Nanobody variants against a Calorimonas adulescens exo-alpha-sialidase

The target is an exo-alpha-sialidase from Calorimonas adulescens, possibly just one domain of it. The binder is a 120-residue nanobody. All structures and binding outcomes here are computed, not measured.

Target sequence: MEERPGQLWSDVKGNINQVYSRVLTGIGFANDKIGFLCFRYESADFTPAICRTQDGWITWKKVSITLPSKFDGYGITPLSPAFDGLHDTLPLLLYREDGTNFIIYLTSNDYGKTWTYDETSQSS

Starting nanobody: EVQLAESGGGLVEPGGSLRLSCAASGRGFRIYVMGWGRQAPGKQRELVATISDGGIIYYVDSVKGRFTISRDNAKNTVYLQMNSLKPEDTAVYYCNAVTLDRDDNAVTSWGQGTQVTVSS

In silico complex, binder last:
Amino acid sequence: MEERPGQLWSDVKGNINQVYSRVLTGIGFANDKIGFLCFRYESADFTPAICRTQDGWITWKKVSITLPSKFDGYGITPLSPAFDGLHDTLPLLLYREDGTNFIIYLTSNDYGKTWTYDETSQSS
Amino acid sequence: EVQLAESGGGLVEPGGSLRLSCAASGRGFRIYVMGWGRQAPGKQRELVATISDGGIIYYVDSVKGRFTISRDNAKNTVYLQMNSLKPEDTAVYYCNAVTLDRDDNAVTSWGQGTQVTVSS
Repeated sequence: MEERPGQLWSDVKGNINQVYSRVLTGIGFANDKIGFLCFRYESADFTPAICRTQDGWITWKKVSITLPSKFDGYGITPLSPAFDGLHDTLPLLLYREDGTNFIIYLTSNDYGKTWTYDETSQSS
Repeated sequence: EVQLAESGGGLVEPGGSLRLSCAASGRGFRIYVMGWGRQAPGKQRELVATISDGGIIYYVDSVKGRFTISRDNAKNTVYLQMNSLKPEDTAVYYCNAVTLDRDDNAVTSWGQGTQVTVSS
């Protein structure tokens, strides 16, 4: 497998000829079948990558998220989702170079197949 | 692609302990989320535990408090310490590695498995 260009992540300087593009930033499972691996792209843009399993980690599929445009320009670190069966949440740490950071929460009602931002849900 | 070889399985009485090892060869061990799955006779393979390079760990509920996953990046090895074993833990245990490719698709590798049998 060919590694993406970028910078070393949580790695030892000088020990690797390849540059890793993603680091795991969250793990969560709703049950023994449905779970998530959450990654952050460690280059300058901090792009999230999220994978979902529904067969107990045997196979994985990408999950896309879309945020309102007011969050454009933030680096995004997906954290570990939490599941209570009805009100599943996925915390995202949003970060900007000026040091601004805060957490927003996406919600799902389909066991994480889709995640949506609902402004009224952020005050919980 | 990483190749994985498990060892440490065997026969043990209920309440006993075993330590599984998984040796990984190939490039880029640290980019993989490592883990263990198991498959009991007549059942689908299921997750047991995972561990990232940065130390993020997950256990399925049925093994929490009894099993401990760890990894040694210098030796390209992942371990599963299994304590307080129950007959229900009887299965073939498989080492697993997961990472993303250039297109953010998951890439997985599996070992050949090691048998664990918990029986009196």

Numbering runs sequentially along each chain, not by an antibody scheme. The site spans target strands carrying Arg22, Leu24, Ile27, Phe29, Leu37 and Phe39, and loops that include Tyr41, Trp57, Ile58 and Trp60. Changes are always to the binder, each made on the best design so far.

1. The p.Arg27Leu/p.Ile56Val variant will presumably bind about as well as the starting design, and is not kept. In CDR1, Leu27 only grazes target Asn17, where arginine had no steady partner. In CDR2, the shorter Val56 holds target Leu24 and Ile27 but loses Thr25 as the pose shifts. A smaller hydrophobic side chain seems tolerable here.

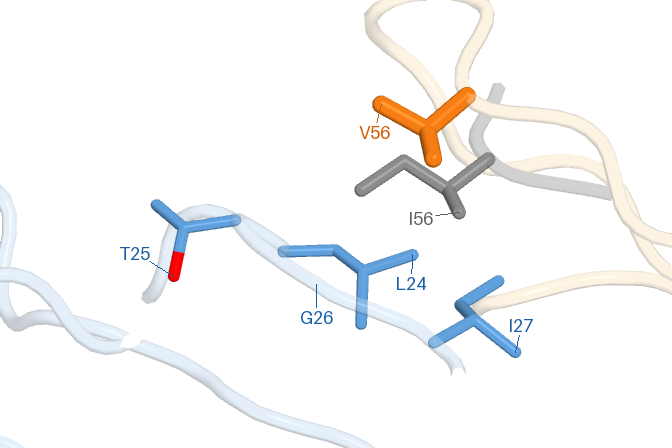
The p.Ile56Val change beside target Leu24, Thr25 and Ile27, with the old side chain gray, the new one orange and target residues blue. The close-ups each come from a single predicted structure, whose polar contacts are dashed; the description keeps to bonds found in a majority of the models.

2. Modeled next is p.Ile31Thr/p.Tyr58Gln, which appears to impair binding and is dropped. CDR1 position 31 loses a glancing contact with target Tyr20. In CDR2, Gln58 lies against target Ile27 and Phe29, as tyrosine did, and adds a hydrogen bond to the Ile27 backbone. However, the pose moves and binder Asn96 loses its hydrogen bond to target Trp57. A polar amide may cover this greasy patch less well than a ring.

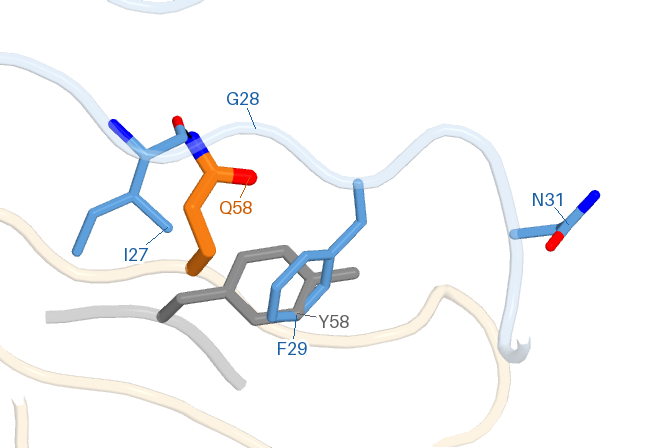
The p.Tyr58Gln change with target Ile27 and Phe29.

3. For p.Tyr32Asp/p.Gly35Arg, the prediction is much weaker binding, so we leave it behind. Neither original CDR1 residue contacts the target steadily, and the variant cannot be placed reliably, so contacts offer no explanation. Position 35 usually sits in the nanobody's sheet, where a long, charged side chain could crowd its neighbors, but either change may be responsible.

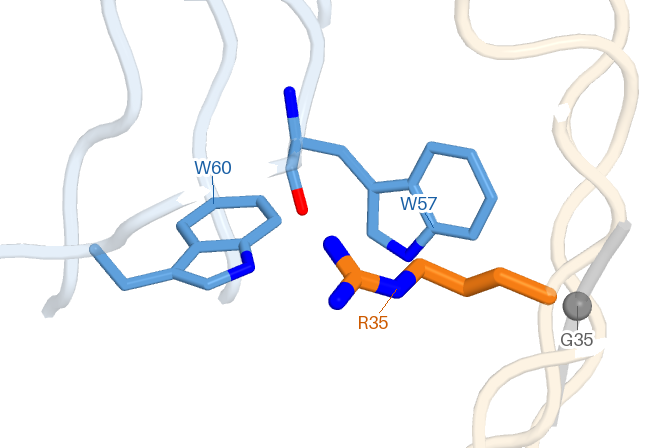
The p.Gly35Arg change, laid onto the earlier design's pose, near target Trp57 and Trp60.

4. The p.Thr50Ala/p.Leu100Val variant is expected to bind far more strongly, and becomes the best design so far. In CDR2, Thr50 only brushed target Ile27, whereas Ala50 rests on target Trp57. In CDR3, Val100 keeps leucine's contacts with target Arg22 and Phe39, gives up Cys51 and gains a backbone hydrogen bond to Arg22. The pose shifts, suggesting that the smaller side chains let the surfaces settle together, though we cannot divide the credit.

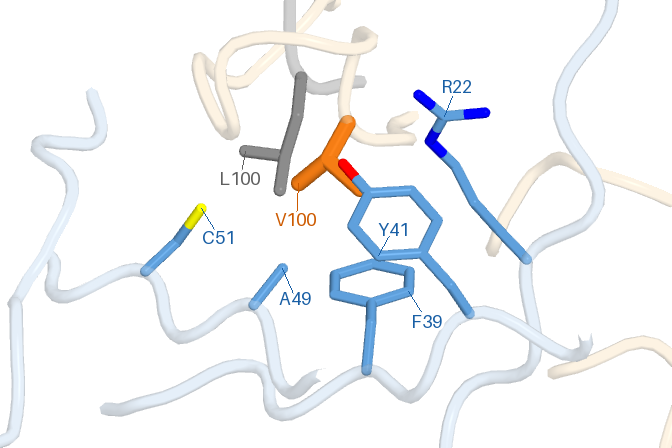
The p.Leu100Val change among target Arg22, Phe39 and Cys51.

5. With p.Val98Gln/p.Thr108Trp, modeled binding appears badly impaired, and the variant is discarded. Both positions belong to CDR3: Val98 was nestled against target Leu37 and Trp57, while Thr108 skimmed target Trp60. No dependable pose emerges for the variant. A polar group on a hydrophobic patch and a bulky indole at its edge are both plausible causes.

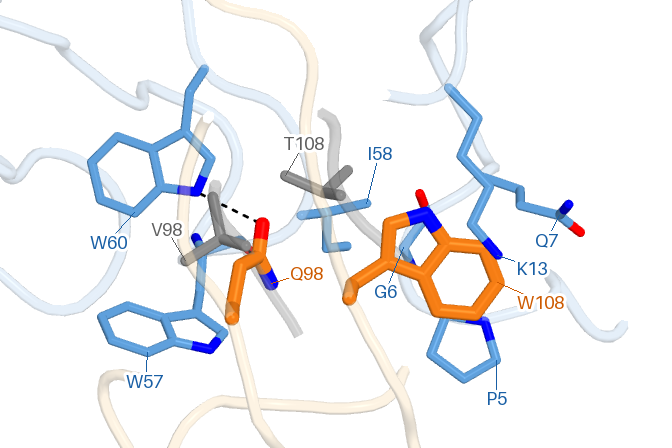
The p.Val98Gln/p.Thr108Trp changes with target Trp57, Ile58 and Trp60.

6. The calculation for p.Ser52Thr/p.Thr108Phe predicts a large loss of binding, and neither change is kept. CDR2 Thr52 touches target Leu24 just as serine did, and Phe108 gains packing on target Thr59 and Trp60. Meanwhile, binder Ile56 loses its hold on target Leu24, Thr25 and Ile27. Either the extra methyl nearby or the distant ring may pry that part of CDR2 away.

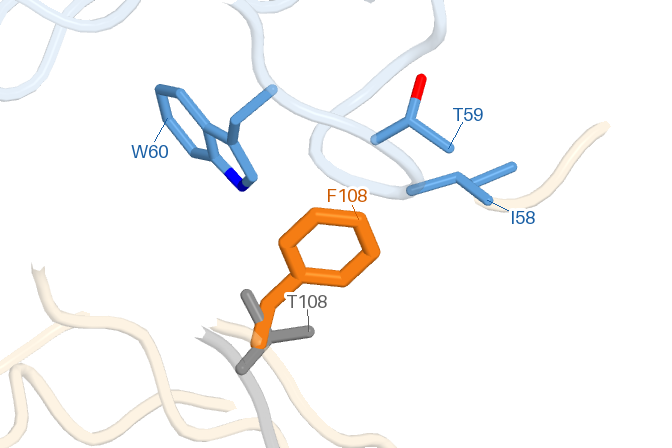
The p.Thr108Phe change beside target Thr59 and Trp60.

7. The p.Ile56Thr/p.Tyr58Arg variant will presumably bind much more weakly, and is set aside. Of isoleucine's three target partners, Thr56 retains only Ile27. Arg58 preserves tyrosine's packing and adds hydrogen bonds to target Ser80 and the Ile27 backbone. But the pose shifts, binder Val33 leaves target Phe39, and binder Glu46 approaches the like-charged target Asp32. The new bonds apparently cannot compensate for a more polar CDR2.

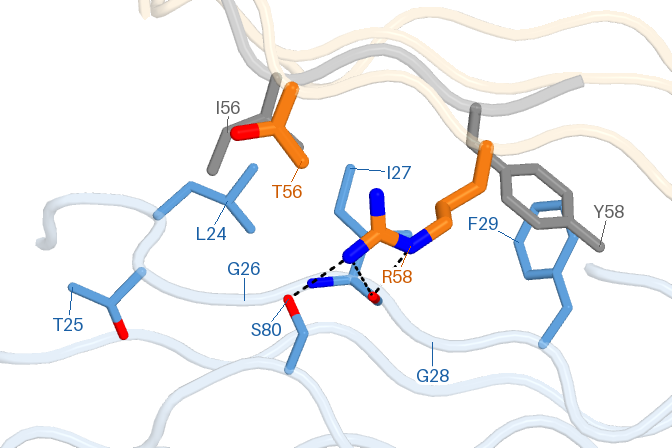
The p.Ile56Thr/p.Tyr58Arg changes with target Leu24, Ile27, Phe29 and Ser80.

8. When we model p.Arg27Gln/p.Tyr58Leu, binding appears essentially unaffected, so the best design so far stands. Binder position 27 has no steady partner either way. Leu58 takes over tyrosine's packing on target Ile27 and Phe29, although framework Leu47 loses touch with Phe29. Set beside the glutamine and arginine variants, this suggests that position 58 needs hydrophobic surface more than aromaticity.

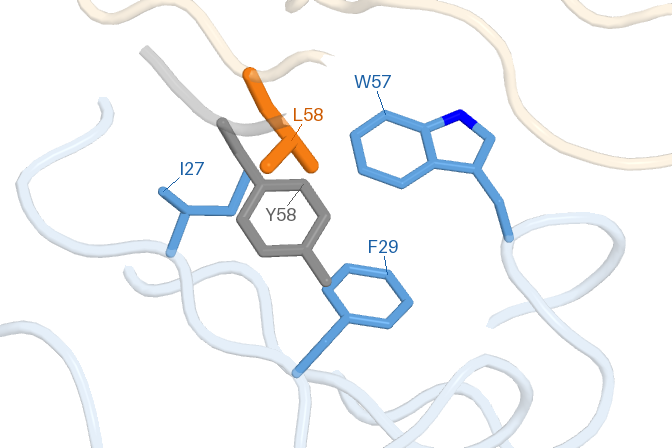
The p.Tyr58Leu change against target Ile27 and Phe29.

9. For p.Val98Ala/p.Asp101Glu, we predict far weaker binding, and the pair goes no further. Ala98 scarcely reaches target Leu37 and Trp60, losing valine's packing on Leu37 and Trp57. Also in CDR3, Glu101 keeps the backbone hydrogen bond to target Arg22 but not the one to Tyr41. The pose moves, and binder Asp103 loses its backbone bond to target Lys62. Alanine probably leaves the hydrophobic patch underfilled.

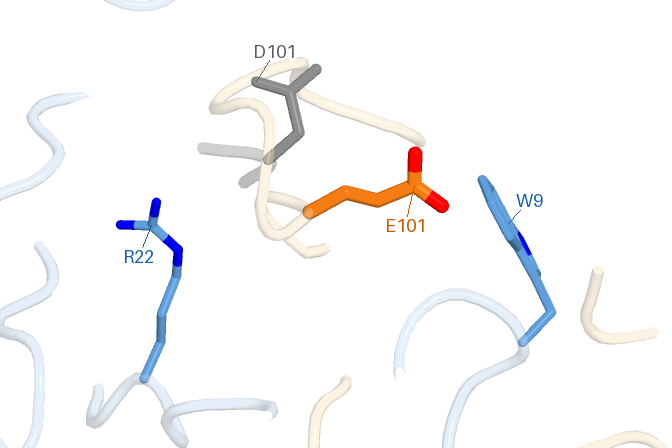
The p.Asp101Glu change near target Trp9 and Arg22.

10. The p.Ile31Leu/p.Asn96Gly variant is expected to bind much less well, and is not retained. Neither side chain at binder position 31 makes a steady contact. At the base of CDR3, glycine removes the hydrogen bond from Asn96 to target Trp57, and binder Val33 also slips off that tryptophan as the pose shifts. The asparagine may help hold this region in register.

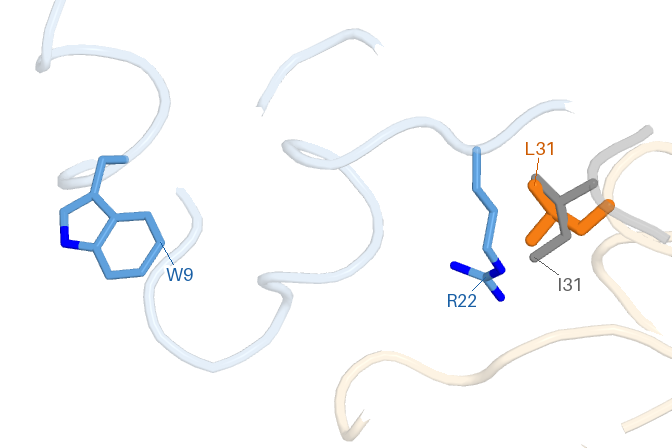
The p.Ile31Leu change with target Trp9 and Arg22.

11. Modeling p.Asn96Phe/p.Arg102Thr indicates sharply impaired binding, so this variant is dropped. Phe96 replaces the hydrogen bond to target Trp57 with packing, while CDR3 position 102 trades contact with target Tyr20 for a faint touch on Arg22. In the shifted pose, framework Trp110 loses target Trp57 and Ile58. Together with the glycine variant, this points to a preference for a compact hydrogen-bonding residue at 96.

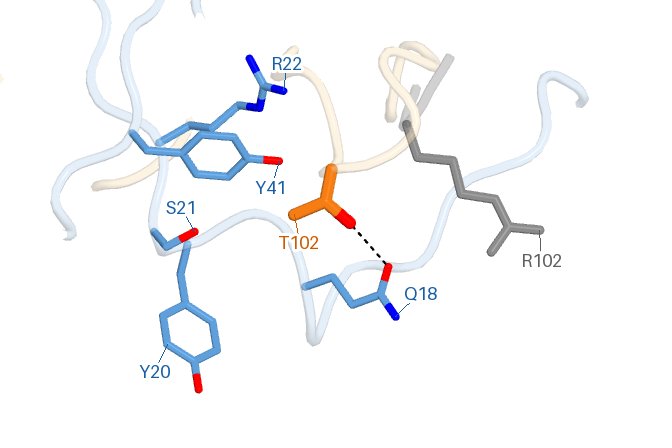
The p.Arg102Thr change near target Tyr20 and Arg22.

12. The prediction for p.Ile56Tyr/p.Arg102Phe is weaker binding, and neither change is adopted. Tyr56 keeps target Leu24 and Ile27, swaps Thr25 for Gly26, and hydrogen-bonds to Ser80 and the Ile27 backbone. Phe102 lies on target Tyr20, as arginine did. Elsewhere, binder Asp103 loses its backbone bond to target Lys62, while binder Asp104 leaves Ala49 and pairs with Lys62. These mixed contacts do not clearly explain the decline.

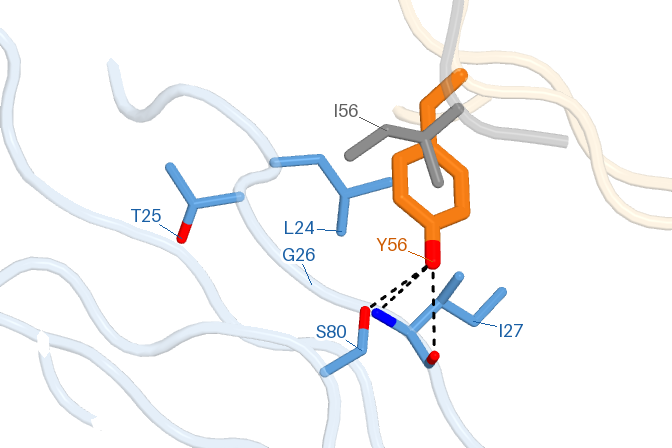
The p.Ile56Tyr change with target Leu24, Gly26, Ile27 and Ser80.

13. The p.Arg30His/p.Arg102Tyr variant will presumably bind on par with the best design so far, which stays in place. CDR1 position 30 has no steady contact before or after. The pose shifts, and Tyr102 only brushes target Arg22 instead of resting on Tyr20. That Tyr20 contact therefore seems dispensable, which casts suspicion on the accompanying changes in the other position 102 variants.

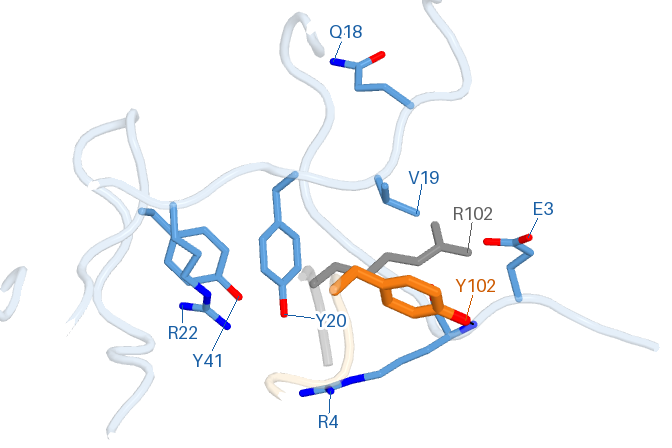
The p.Arg102Tyr change beside target Tyr20 and Arg22.

14. In the model, p.Gly28Gln/p.Asp104Lys appears to enhance binding, and both changes are carried forward. CDR1 Gln28 adds only a light touch on target Arg22. In CDR3, Asp104 hydrogen-bonded to target Tyr41 and touched Ala49. Lys104 packs on both, forms a salt bridge with target Asp45, and hydrogen-bonds to the side chain and backbone of Thr47. Binder Val100 also gains Tyr41 and Ala49. Lysine's long stem and charged tip seem well matched to this loop.

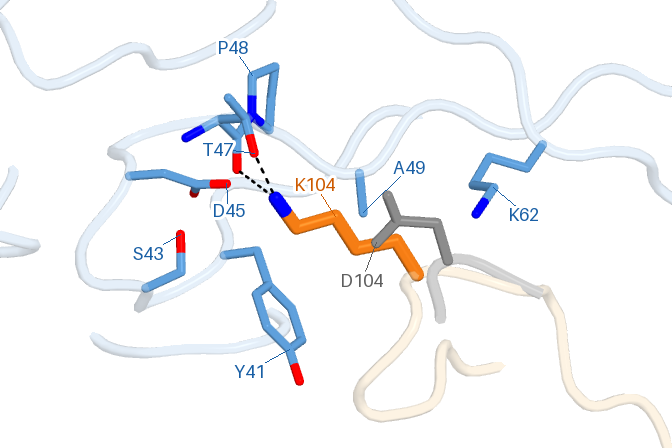
The p.Asp104Lys change among target Tyr41, Asp45, Thr47 and Ala49.

15. For p.Ile31Leu/p.Val98Lys, computed binding falls steeply, and the variant is discarded. Binder Ile31 now touches target Arg22, and leucine does likewise. Lys98 keeps target Leu37 and Trp57 and reaches Trp60, but brings a charge into hydrophobic surroundings. Binder Val33 loses target Trp57, and binder Lys104 loses its Asp45 salt bridge and Thr47 side-chain bond. With the glutamine and alanine variants, this suggests that position 98 needs both valine's size and its nonpolar character.

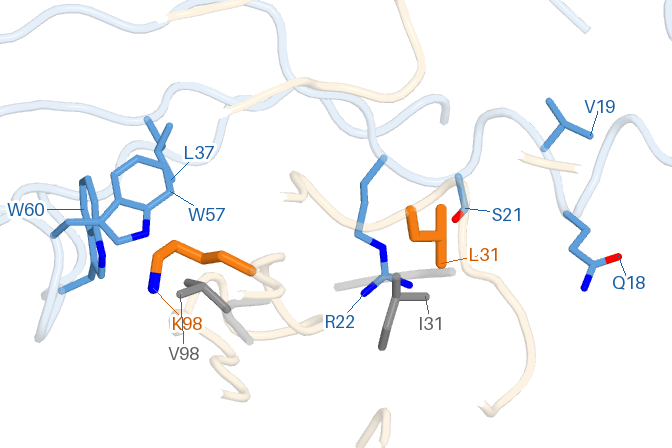
The p.Ile31Leu/p.Val98Lys changes with target Arg22, Leu37, Trp57 and Trp60.

16. The p.Ile56Val/p.Lys104Asp variant is expected to bind more weakly, and is not kept. The pose shifts, and Val56 holds target Leu24 but loses Thr25. Asp104 retains only target Ala49, giving up Tyr41, the bonds to Thr47 and the salt bridge to Asp45, whose charge it now shares. Since valine at 56 was tolerated earlier, losing the lysine is the likelier cause.

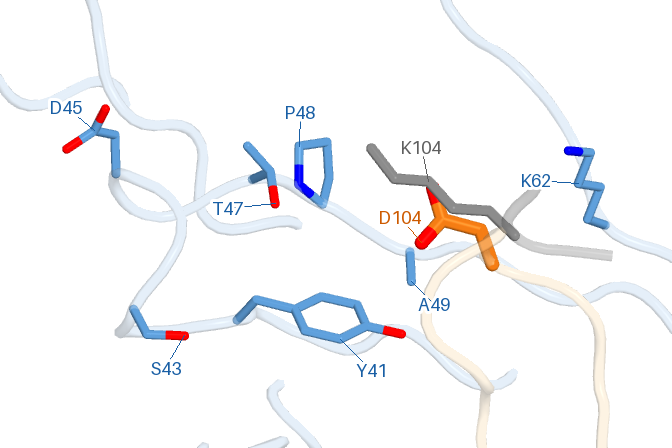
The p.Lys104Asp change with target Tyr41, Asp45, Thr47 and Ala49.

The best design overall is variant 14, which carries p.Gly28Gln/p.Thr50Ala/p.Leu100Val/p.Asp104Lys. It is predicted to bind far better than the start, through a confidently modeled interface.

Final nanobody: EVQLAESGGGLVEPGGSLRLSCAASGRQFRIYVMGWGRQAPGKQRELVAAISDGGIIYYVDSVKGRFTISRDNAKNTVYLQMNSLKPEDTAVYYCNAVTVDRDKNAVTSWGQGTQVTVSS

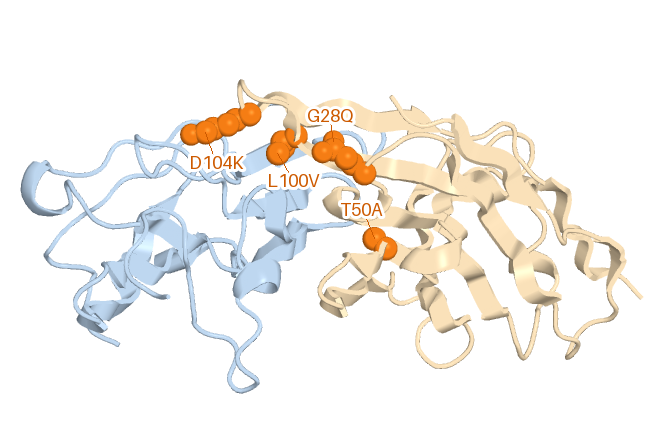
The final complex, with the target pale blue, the binder pale orange and side chains that differ from the start as orange spheres.

For this target, the predictions favor closely fitted hydrophobic contacts with a few well-placed polar ones. Target Trp57 is central, meeting binder Val33, Leu47, Ala50, Val98 and Trp110 and hydrogen-bonding to Asn96. Along the strands, the models favor an aliphatic residue at binder 56 over target Leu24, and tyrosine or leucine at 58 over Ile27 and Phe29. Small side chains at binder 50 and 100 do well together, and lysine at 104 suits target Asp45 and Thr47. Binder positions 27, 30 and 102 appear more forgiving.

The predictions argue against replacing binder Asn96 or Val98, making 56 or 58 more polar, putting a large ring at 108, or pairing charges at 32 and 35. Because every variant carries two changes, these preferences remain inferences. Still, an added hydrogen bond or contact repeatedly fails to improve predicted binding when existing contacts are lost elsewhere.